The starting design was a 73-residue minibinder set against the helices of its target, a hemerythrin-like domain-containing protein from Rhizobiaceae. All structures and binding effects described here, however plausible, were computed rather than measured.

Target sequence: MDHLALIEEHLAAAERHVADGERHVAHQREIVAKLEGNGSDTATARQLLSTFEEALAWHIADRDRLIREKLDAIR

Starting binder: SSSSLPVLAALPAKSREEAEKKAEEVKKWQADDPDNHVGIMQDKDGVWRSVFATGLSEEEKEALRENGVEFVN

The two are predicted to dock like this:
């Protein structure tokens, strides 16, 4: 597998991770809101949300880096 | 792929029992999607954690087990 094909494979994976991360964050925000609305403890749910937001930020940065690597490889 | 071990969250706990309780809560919230996996592990410093991952291949699940992850779903 050549260099560009390897970058494109990694980029596709990074794009999946961003999409998954966005879904997990949205779902966990709904869970936190539901728990708040019924007066339940939110500590663990908020901890999970914060971790998902951090992971999403990492996946976005990874995708953006791989986009730059792809552009550099085709110039 | 350089991103072959996608653990998306690792929530610290004071004990194995607390990690199990957190993992059961995470399972209730997230495991309605069959691609989502929840487990517990003890890291290299001895800290128990509840872990969450999604979209794992069988190879990735086995790698997590080899690294001490005990799945709860």
């Amino acid at each position: 597998m050549d260099h560009l094909a390897l970058i494109e494979e990694h980029l596709a994976a990074a794009e999946r991770h961003v999409a998954d991360g966005e879904r997990h964050v949205a779902h966990q925000r709904e869970i936190v809101a539901k728990l708040e609305g019924n007066g339940s403890d939110t500590a663990t749910a908020r901890q999970l949300l914060s971790t998902f937001e951090e992971a999403l930020a990492w996946h976005i940065a990874d995708r953006d880096r791989l986009i730059r690597e792809k552009l550099d490889a085709i110039r | 792929s350089s991103s072959s071990l996608p653990v998306l969250a690792a929530l610290p706990a004071k004990s194995r029992e607390e990690a199990e309780k957190k993992a059961e809560e995470v399972k209730k919230w997230q495991a309605d999607d069959p691609d989502n996996h929840v487990g517990i592990m003890q890291d290299k410093d001895g800290v128990w954690r509840s872990v969450f991952a999604t979209g794992l291949s069988e190879e990735e699940k086995e790698a997590l087990r080899e690294n001490g992850v005990e799945f709860v779903n």

On the binder's first strand, Leu8 lay against target His59, Ala9 against target Thr51 and Phe52, and Leu11 against target Gln47 and Leu48. From its first helix, Trp29 nestled among target Ile31, Leu35, Thr44 and Ala45, Val26 met target Leu48, and Lys22, Glu25 and Gln30 hydrogen-bonded to target Gln47, Thr44 and Gln28, respectively. The binder's own Phe52 and Thr54 both touched target His24.

Each step changed the best binder so far, called the template, and was compared with it.

## Step 1: Position 11

Changing Leu11 to Phe sent computed binding sharply down. The leucine had rested on target Gln47 and Leu48, and the variant could not be placed reliably. A rigid ring may have been too bulky for that site.

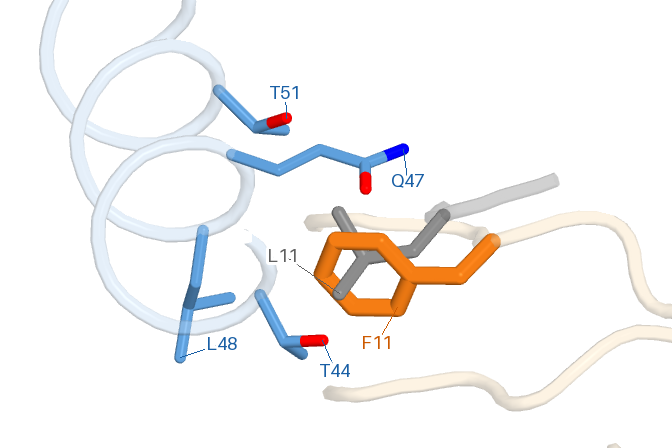
Leu11 to Phe, with the old side chain in gray, the new one in orange, and target Thr44, Gln47, Leu48 and Thr51 in blue. Throughout, dashed lines are the polar contacts of just the one model drawn; the discussion ignores those that don't recur across predictions.

## Step 2: Position 9

With Ala9 to Val, predicted affinity rose. Both residues reached from the first strand to target Thr51 and Phe52, but valine's extra methyl groups probably filled the space better, and its branched shape suits a strand. This variant became the template.

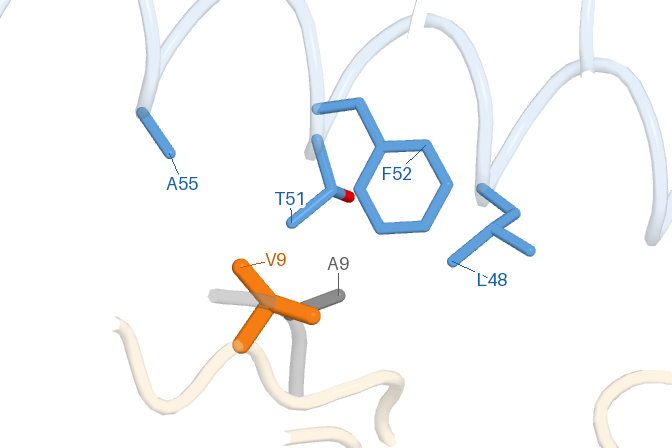
Ala9 to Val, beside target Leu48, Thr51, Phe52 and Ala55.

## Step 3: Position 52

The change of binder Phe52 to Trp ranked far lower. The new ring, on the third strand, still met target His24 and Phe52, but binder Trp29 lost a contact with target Leu48. The larger indole may have disturbed the surrounding fit.

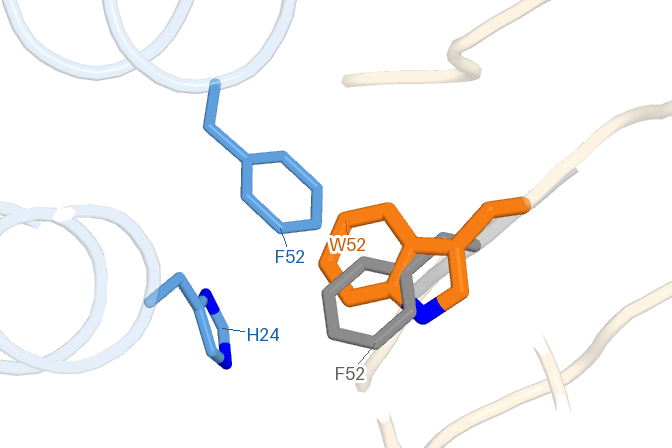
Binder Phe52 to Trp, with target His24 and Phe52.

## Step 4: Position 22

Lys22 to Tyr was expected to reduce affinity greatly. The lysine had hydrogen-bonded to target Gln47, and no dependable binding arrangement emerged after the change. A flexible chain ending in an amine plausibly reached that amide more easily than a stiff phenol could.

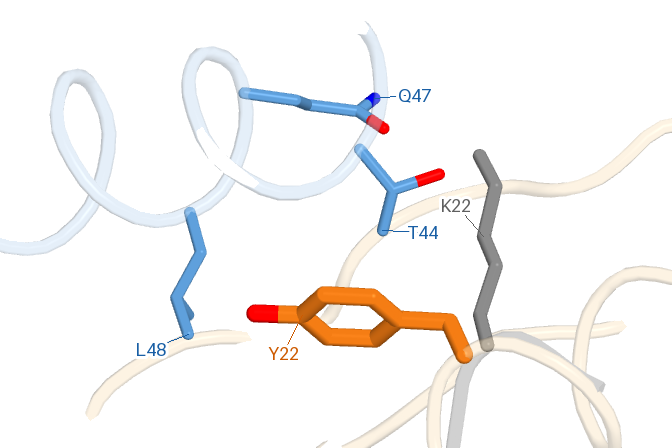
Lys22 to Tyr, overlaid on the earlier design's pose, near target Thr44, Gln47 and Leu48.

## Step 5: Positions 5, 52 and 54

Leu5 to Ile, Phe52 to Gln and Thr54 to Ile together made predicted affinity fall steeply. The binder's placement became uncertain. Glutamine removed the ring that had faced target His24 and Phe52, while Ile54 removed a hydroxyl beside target Asp20 and His24. Either could have mattered; binder Leu5 had held no consistent contact.

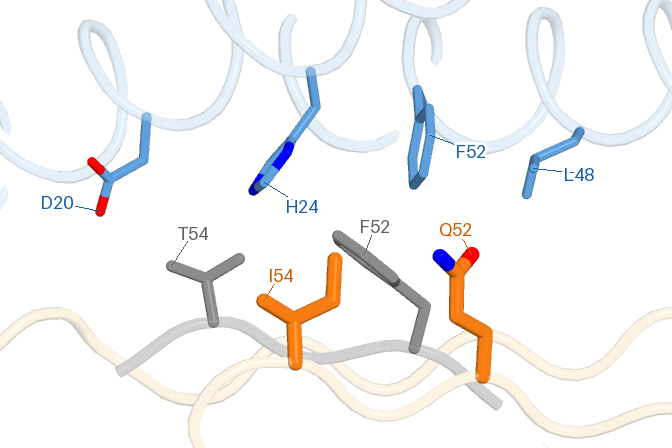
Binder Thr54 to Ile and Phe52 to Gln, with target Asp20, His24, Leu48 and Phe52.

## Step 6: Positions 1, 3 and 22

A variant carrying Ser1 to Asn, Ser3 to Arg and Lys22 to Tyr was predicted to bind much more weakly. It found no well-defined position on the target. Neither serine had been a steady contact, and replacing the lysine that bonded to target Gln47 with tyrosine had already caused a large drop by itself.

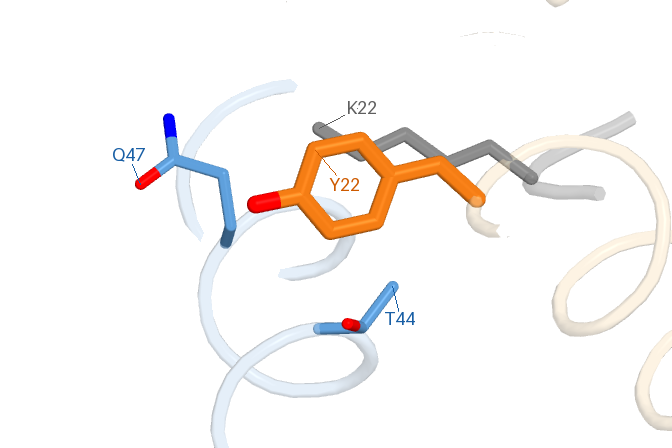
Lys22 to Tyr, beside target Thr44 and Gln47.

## Step 7: Positions 5, 6 and 54

Computed binding went far down with Leu5 to Asn, Pro6 to Tyr and Thr54 to Arg. Binder Asn5 reached target His17, while Tyr6 found no lasting partner. Arg54 formed a salt bridge with target Asp20 but also approached the positive target Arg23, which may have offset the attraction. Elsewhere, binder Asp33 paired with that same arginine, and binder Leu11 lost target Leu48. New salt bridges were thus no guarantee of a better prediction.

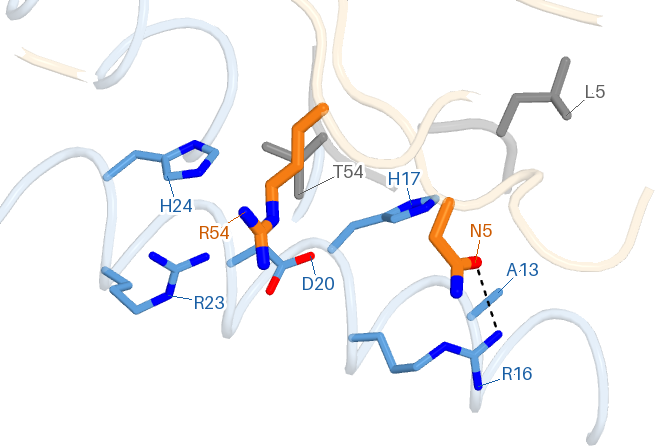
Thr54 to Arg and Leu5 to Asn, with target His17, Asp20, Arg23 and His24.

## Step 8: Positions 7, 9 and 12

The combination of Val7 to Phe, Val9 to Ala and Pro12 to Glu ranked lower. Binder position 7 remained without a steady partner, and position 12 still only grazed target Gln47. The likeliest cost was returning to the smaller alanine against target Thr51 and Phe52, which undid step 2.

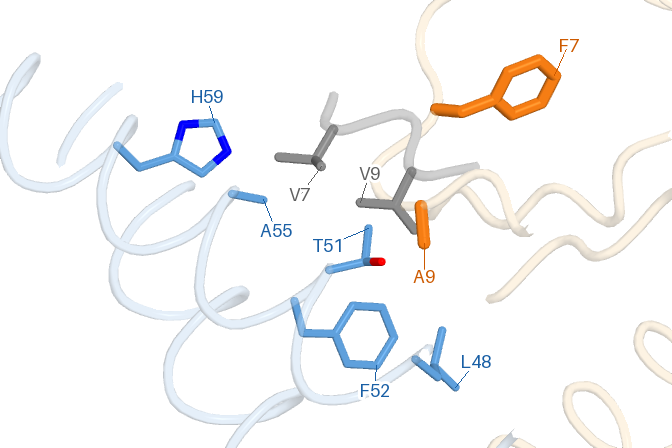
Val9 to Ala and Val7 to Phe, with target Thr51, Phe52, Ala55 and His59.

## Step 9: Positions 7, 37 and 54

Val7 to Phe, His37 to Arg and Thr54 to Ser were together expected to enhance affinity. This time, with Val9 retained, the ring of Phe7 settled among target Gly21, His24, Phe52, Ala55 and His59. Small glycine and alanine residues leave room on a helix surface, and aromatic neighbors make such a hollow a natural place for a phenyl ring.

Binder Ser54 hydrogen-bonded to target His24, and Arg37 made no regular contact. Binder Leu5 and Asp32 also gained contacts with target Trp58 and His27, respectively. The packing of Phe7 was the most plausible benefit, though it was not tested alone. All three changes entered the template.

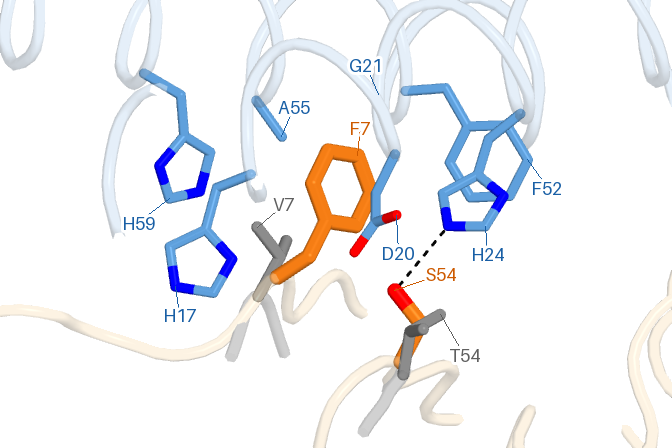
Val7 to Phe and Thr54 to Ser, among target Gly21, His24, Phe52, Ala55 and His59.

## Step 10: Positions 10 and 29

Predicted affinity fell after Ala10 to His and Trp29 to Tyr. Binder position 10 only brushed target Thr51 in either form. Tyr29 kept the tryptophan's partners, including target Ile31 and Leu35, but its smaller ring may have covered them less fully. Binder Glu25 engaged target Thr44, while binder Asp32 left target His27.

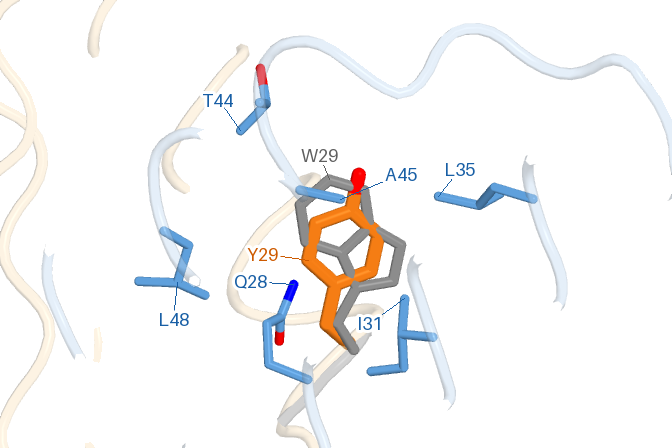
Trp29 to Tyr, with target Ile31, Leu35, Thr44 and Ala45.

## Step 11: Positions 25, 26 and 52

With Glu25 to Lys, Val26 to Leu and Phe52 to Tyr, the binder ranked much lower. Its contacts at positions 25 and 26 were unchanged. Binder Tyr52 and Asp33 gained hydrogen bonds to target His24, while Ser54 lost its own and Leu5 parted from target Trp58. The added hydroxyl may have rearranged the bonding around the histidine unfavorably, although the other changes could also have contributed.

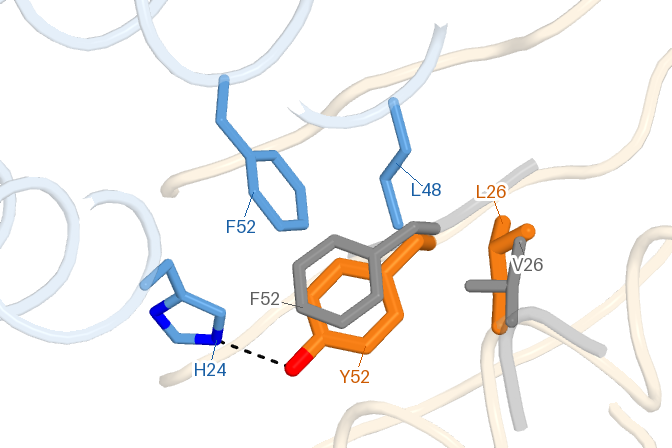
Binder Phe52 to Tyr and Val26 to Leu, with target His24, Leu48 and Phe52.

## Step 12: Position 54

Ser54 to Thr left computed binding essentially level. Threonine preserved the hydrogen bond to target His24 and added packing against it and target Asp20. Either small hydroxyl residue seemed adequate, suggesting that serine had contributed little to the gain in step 9. The template kept Ser54.

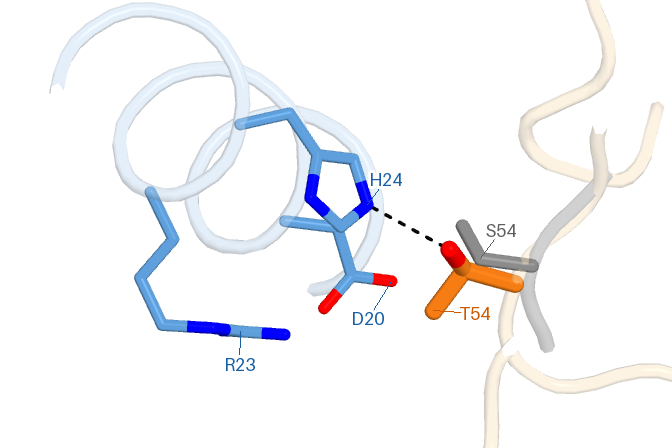
Ser54 to Thr, beside target Asp20, Arg23 and His24.

## Step 13: Positions 5, 7 and 26

Leu5 to Asn, Phe7 to Asp and Val26 to Ala brought a large fall in predicted affinity. No trustworthy complex was obtained. The changes stripped nonpolar surface from contacts with target Trp58, the hollow around target Ala55, and target Leu48. Burying a charged aspartate in that hollow would probably also have been costly.

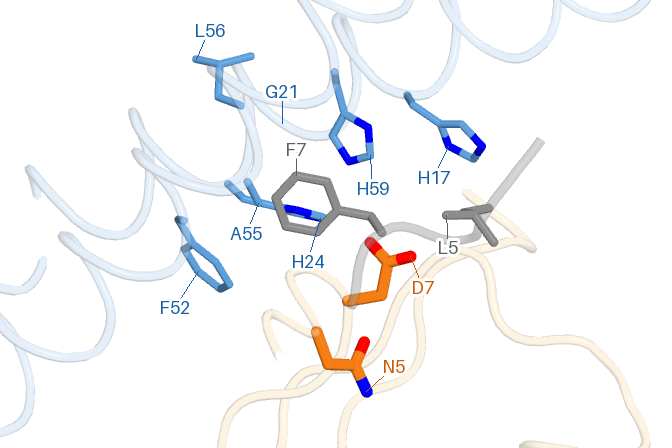
Phe7 to Asp and Leu5 to Asn, with target His17, Gly21, His24, Phe52, Ala55 and His59.

## Step 14: Positions 7, 11 and 29

The binder was predicted to bind far more weakly with Phe7 to Val, Leu11 to Ile and Trp29 to Phe. Val7 left the hollow empty, Ile11 only skimmed target Leu48 and Thr51, and Phe29 lost target Leu35 and a backbone hydrogen bond with target His27. Binder Leu5 also let go of target His17 and Trp58. The cost was probably spread over several sites.

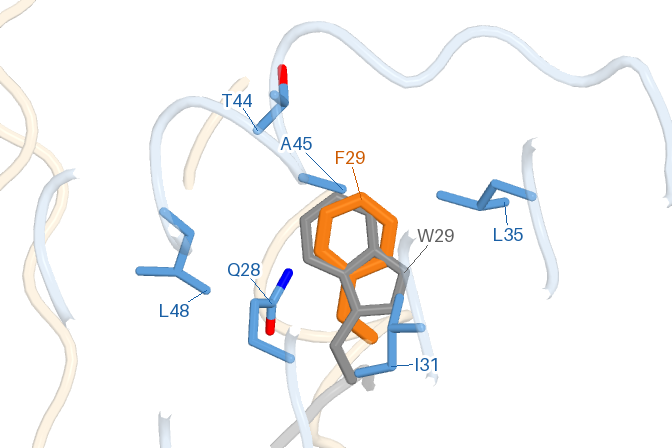
Trp29 to Phe, with target Ile31, Leu35, Thr44 and Ala45.

## Step 15: Positions 6 and 29

Pairing Pro6 to Ala with Trp29 to Arg drove computed binding steeply down. The variant's position on the target was unresolved. Since the proline had made only glancing contact, the likelier cause was offering a charged side chain to the nonpolar patch around target Ile31 and Leu35.

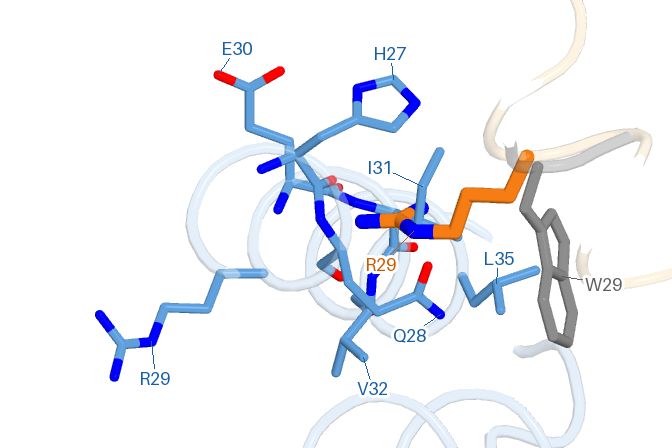
Trp29 to Arg, overlaid on the earlier design's pose, near target His27, Gln28, Ile31 and Leu35.

## Step 16: Positions 2 and 26

With Ser2 to Pro and Val26 to Ile, the design was predicted to bind more tightly. Proline gave up the serine's hydrogen bond to target Asp62, while isoleucine kept the contact with target Leu48. Its extra carbon may have improved that packing, or proline may have steadied the binder's tail; the contacts did not settle which. Both changes joined the template.

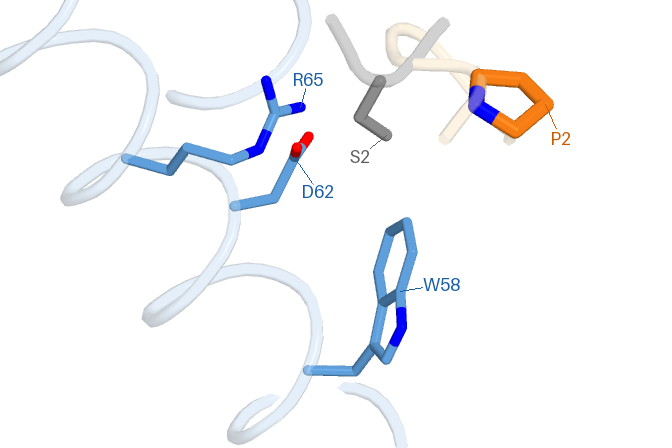
Ser2 to Pro, near target Trp58, Asp62 and Arg65.

## Step 17: Positions 6, 22 and 25

Pro6 to Ala, Lys22 to Glu and Glu25 to Lys were expected to reduce affinity. Binder Glu22 still lay against target Thr44 but lacked the hydrogen bond to target Gln47, and Lys25 remained marginal. Binder Ala6 gained a backbone hydrogen bond with target His17 and Phe7 reached target Asp20, but Leu5 lost target Trp58. The losses apparently outweighed the gains.

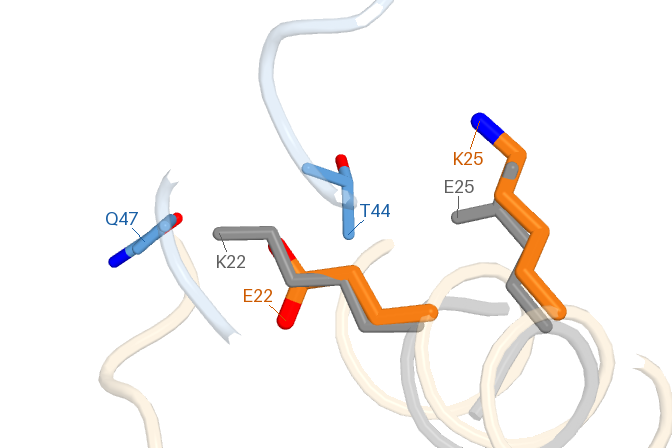
Lys22 to Glu and Glu25 to Lys, beside target Thr44 and Gln47.

## Step 18: Positions 6 and 22

Predicted affinity fell sharply with Pro6 to Tyr and Lys22 to Tyr. Binder Tyr22 touched target Thr44 without bonding to target Gln47, consistent with the earlier replacements of this lysine. Tyr6 scarcely reached the target, and its neighbor Leu5 lost both target His17 and Trp58.

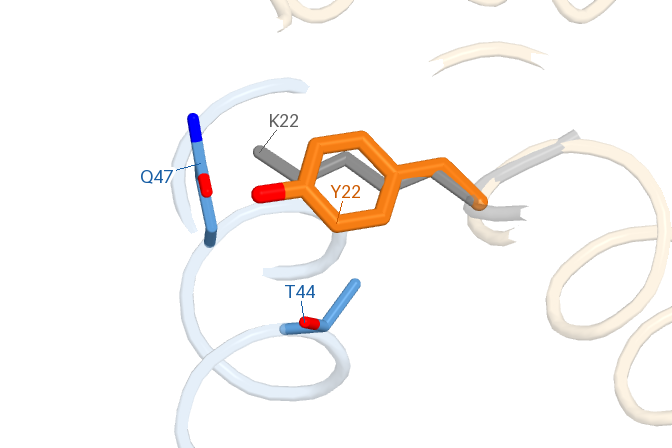
Lys22 to Tyr, with target Thr44 and Gln47.

## Step 19: Positions 7, 9 and 11

Together, Phe7 to Val, Val9 to Ala and Leu11 to Val ranked far lower. Val7 no longer occupied the hollow, while Ala9 and Val11 met the same target partners with smaller side chains. The binder shifted, gaining hydrogen bonds to target Thr51 and His24 but losing its Leu5 contacts and its salt bridge to target Arg23. Trimming this row of nonpolar residues probably loosened the whole fit.

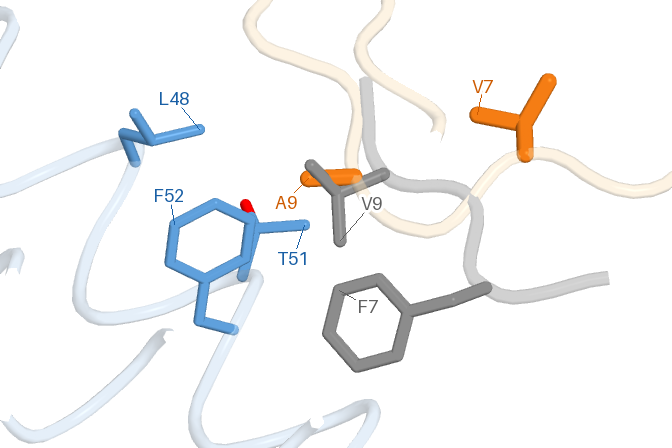
Phe7 to Val and Val9 to Ala, with the old binder overlaid on the new pose, near target Leu48, Thr51 and Phe52.

## The resulting design

The best design was the template from step 16, carrying Ser2 to Pro, Val7 to Phe, Ala9 to Val, Val26 to Ile, His37 to Arg and Thr54 to Ser. It ranked far higher than the start, and its interface was predicted with confidence.

Final binder: SPSSLPFLVALPAKSREEAEKKAEEIKKWQADDPDNRVGIMQDKDGVWRSVFASGLSEEEKEALRENGVEFVN

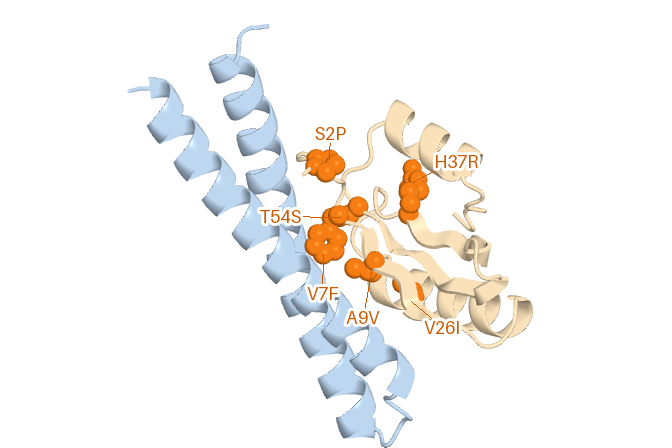
The final complex, with the target in pale blue, the binder in pale orange, and side chains that differ from the start as orange spheres.

The predictions favored a row of well-fitted nonpolar binder side chains: Phe7 in the hollow by target Gly21 and Ala55, Val9 on target Thr51 and Phe52, and Leu11 and Ile26 on target Leu48. They also favored the broad ring of Trp29 against target Ile31 and Leu35, and a plain phenyl ring at binder position 52 against target His24 and Phe52. The evidence for positions 7, 26 and 29 came only from combined changes.

Around this core, the preferred binder kept Lys22 bonded to target Gln47 and a serine or threonine at position 54 for target His24. Its Leu5 lay on target Trp58, a contact that several lower-ranked variants lost. Binder Gln30 and Asp33 paired with target Gln28 and Arg23, though neither was varied.

The predictions disfavored phenylalanine at binder position 11, tryptophan at 52 and tyrosine at 22, each on its own. Variants with smaller or charged residues in place of Phe7 or Trp29 also ranked lower, as did those that gained hydrogen bonds or salt bridges while giving up nonpolar packing.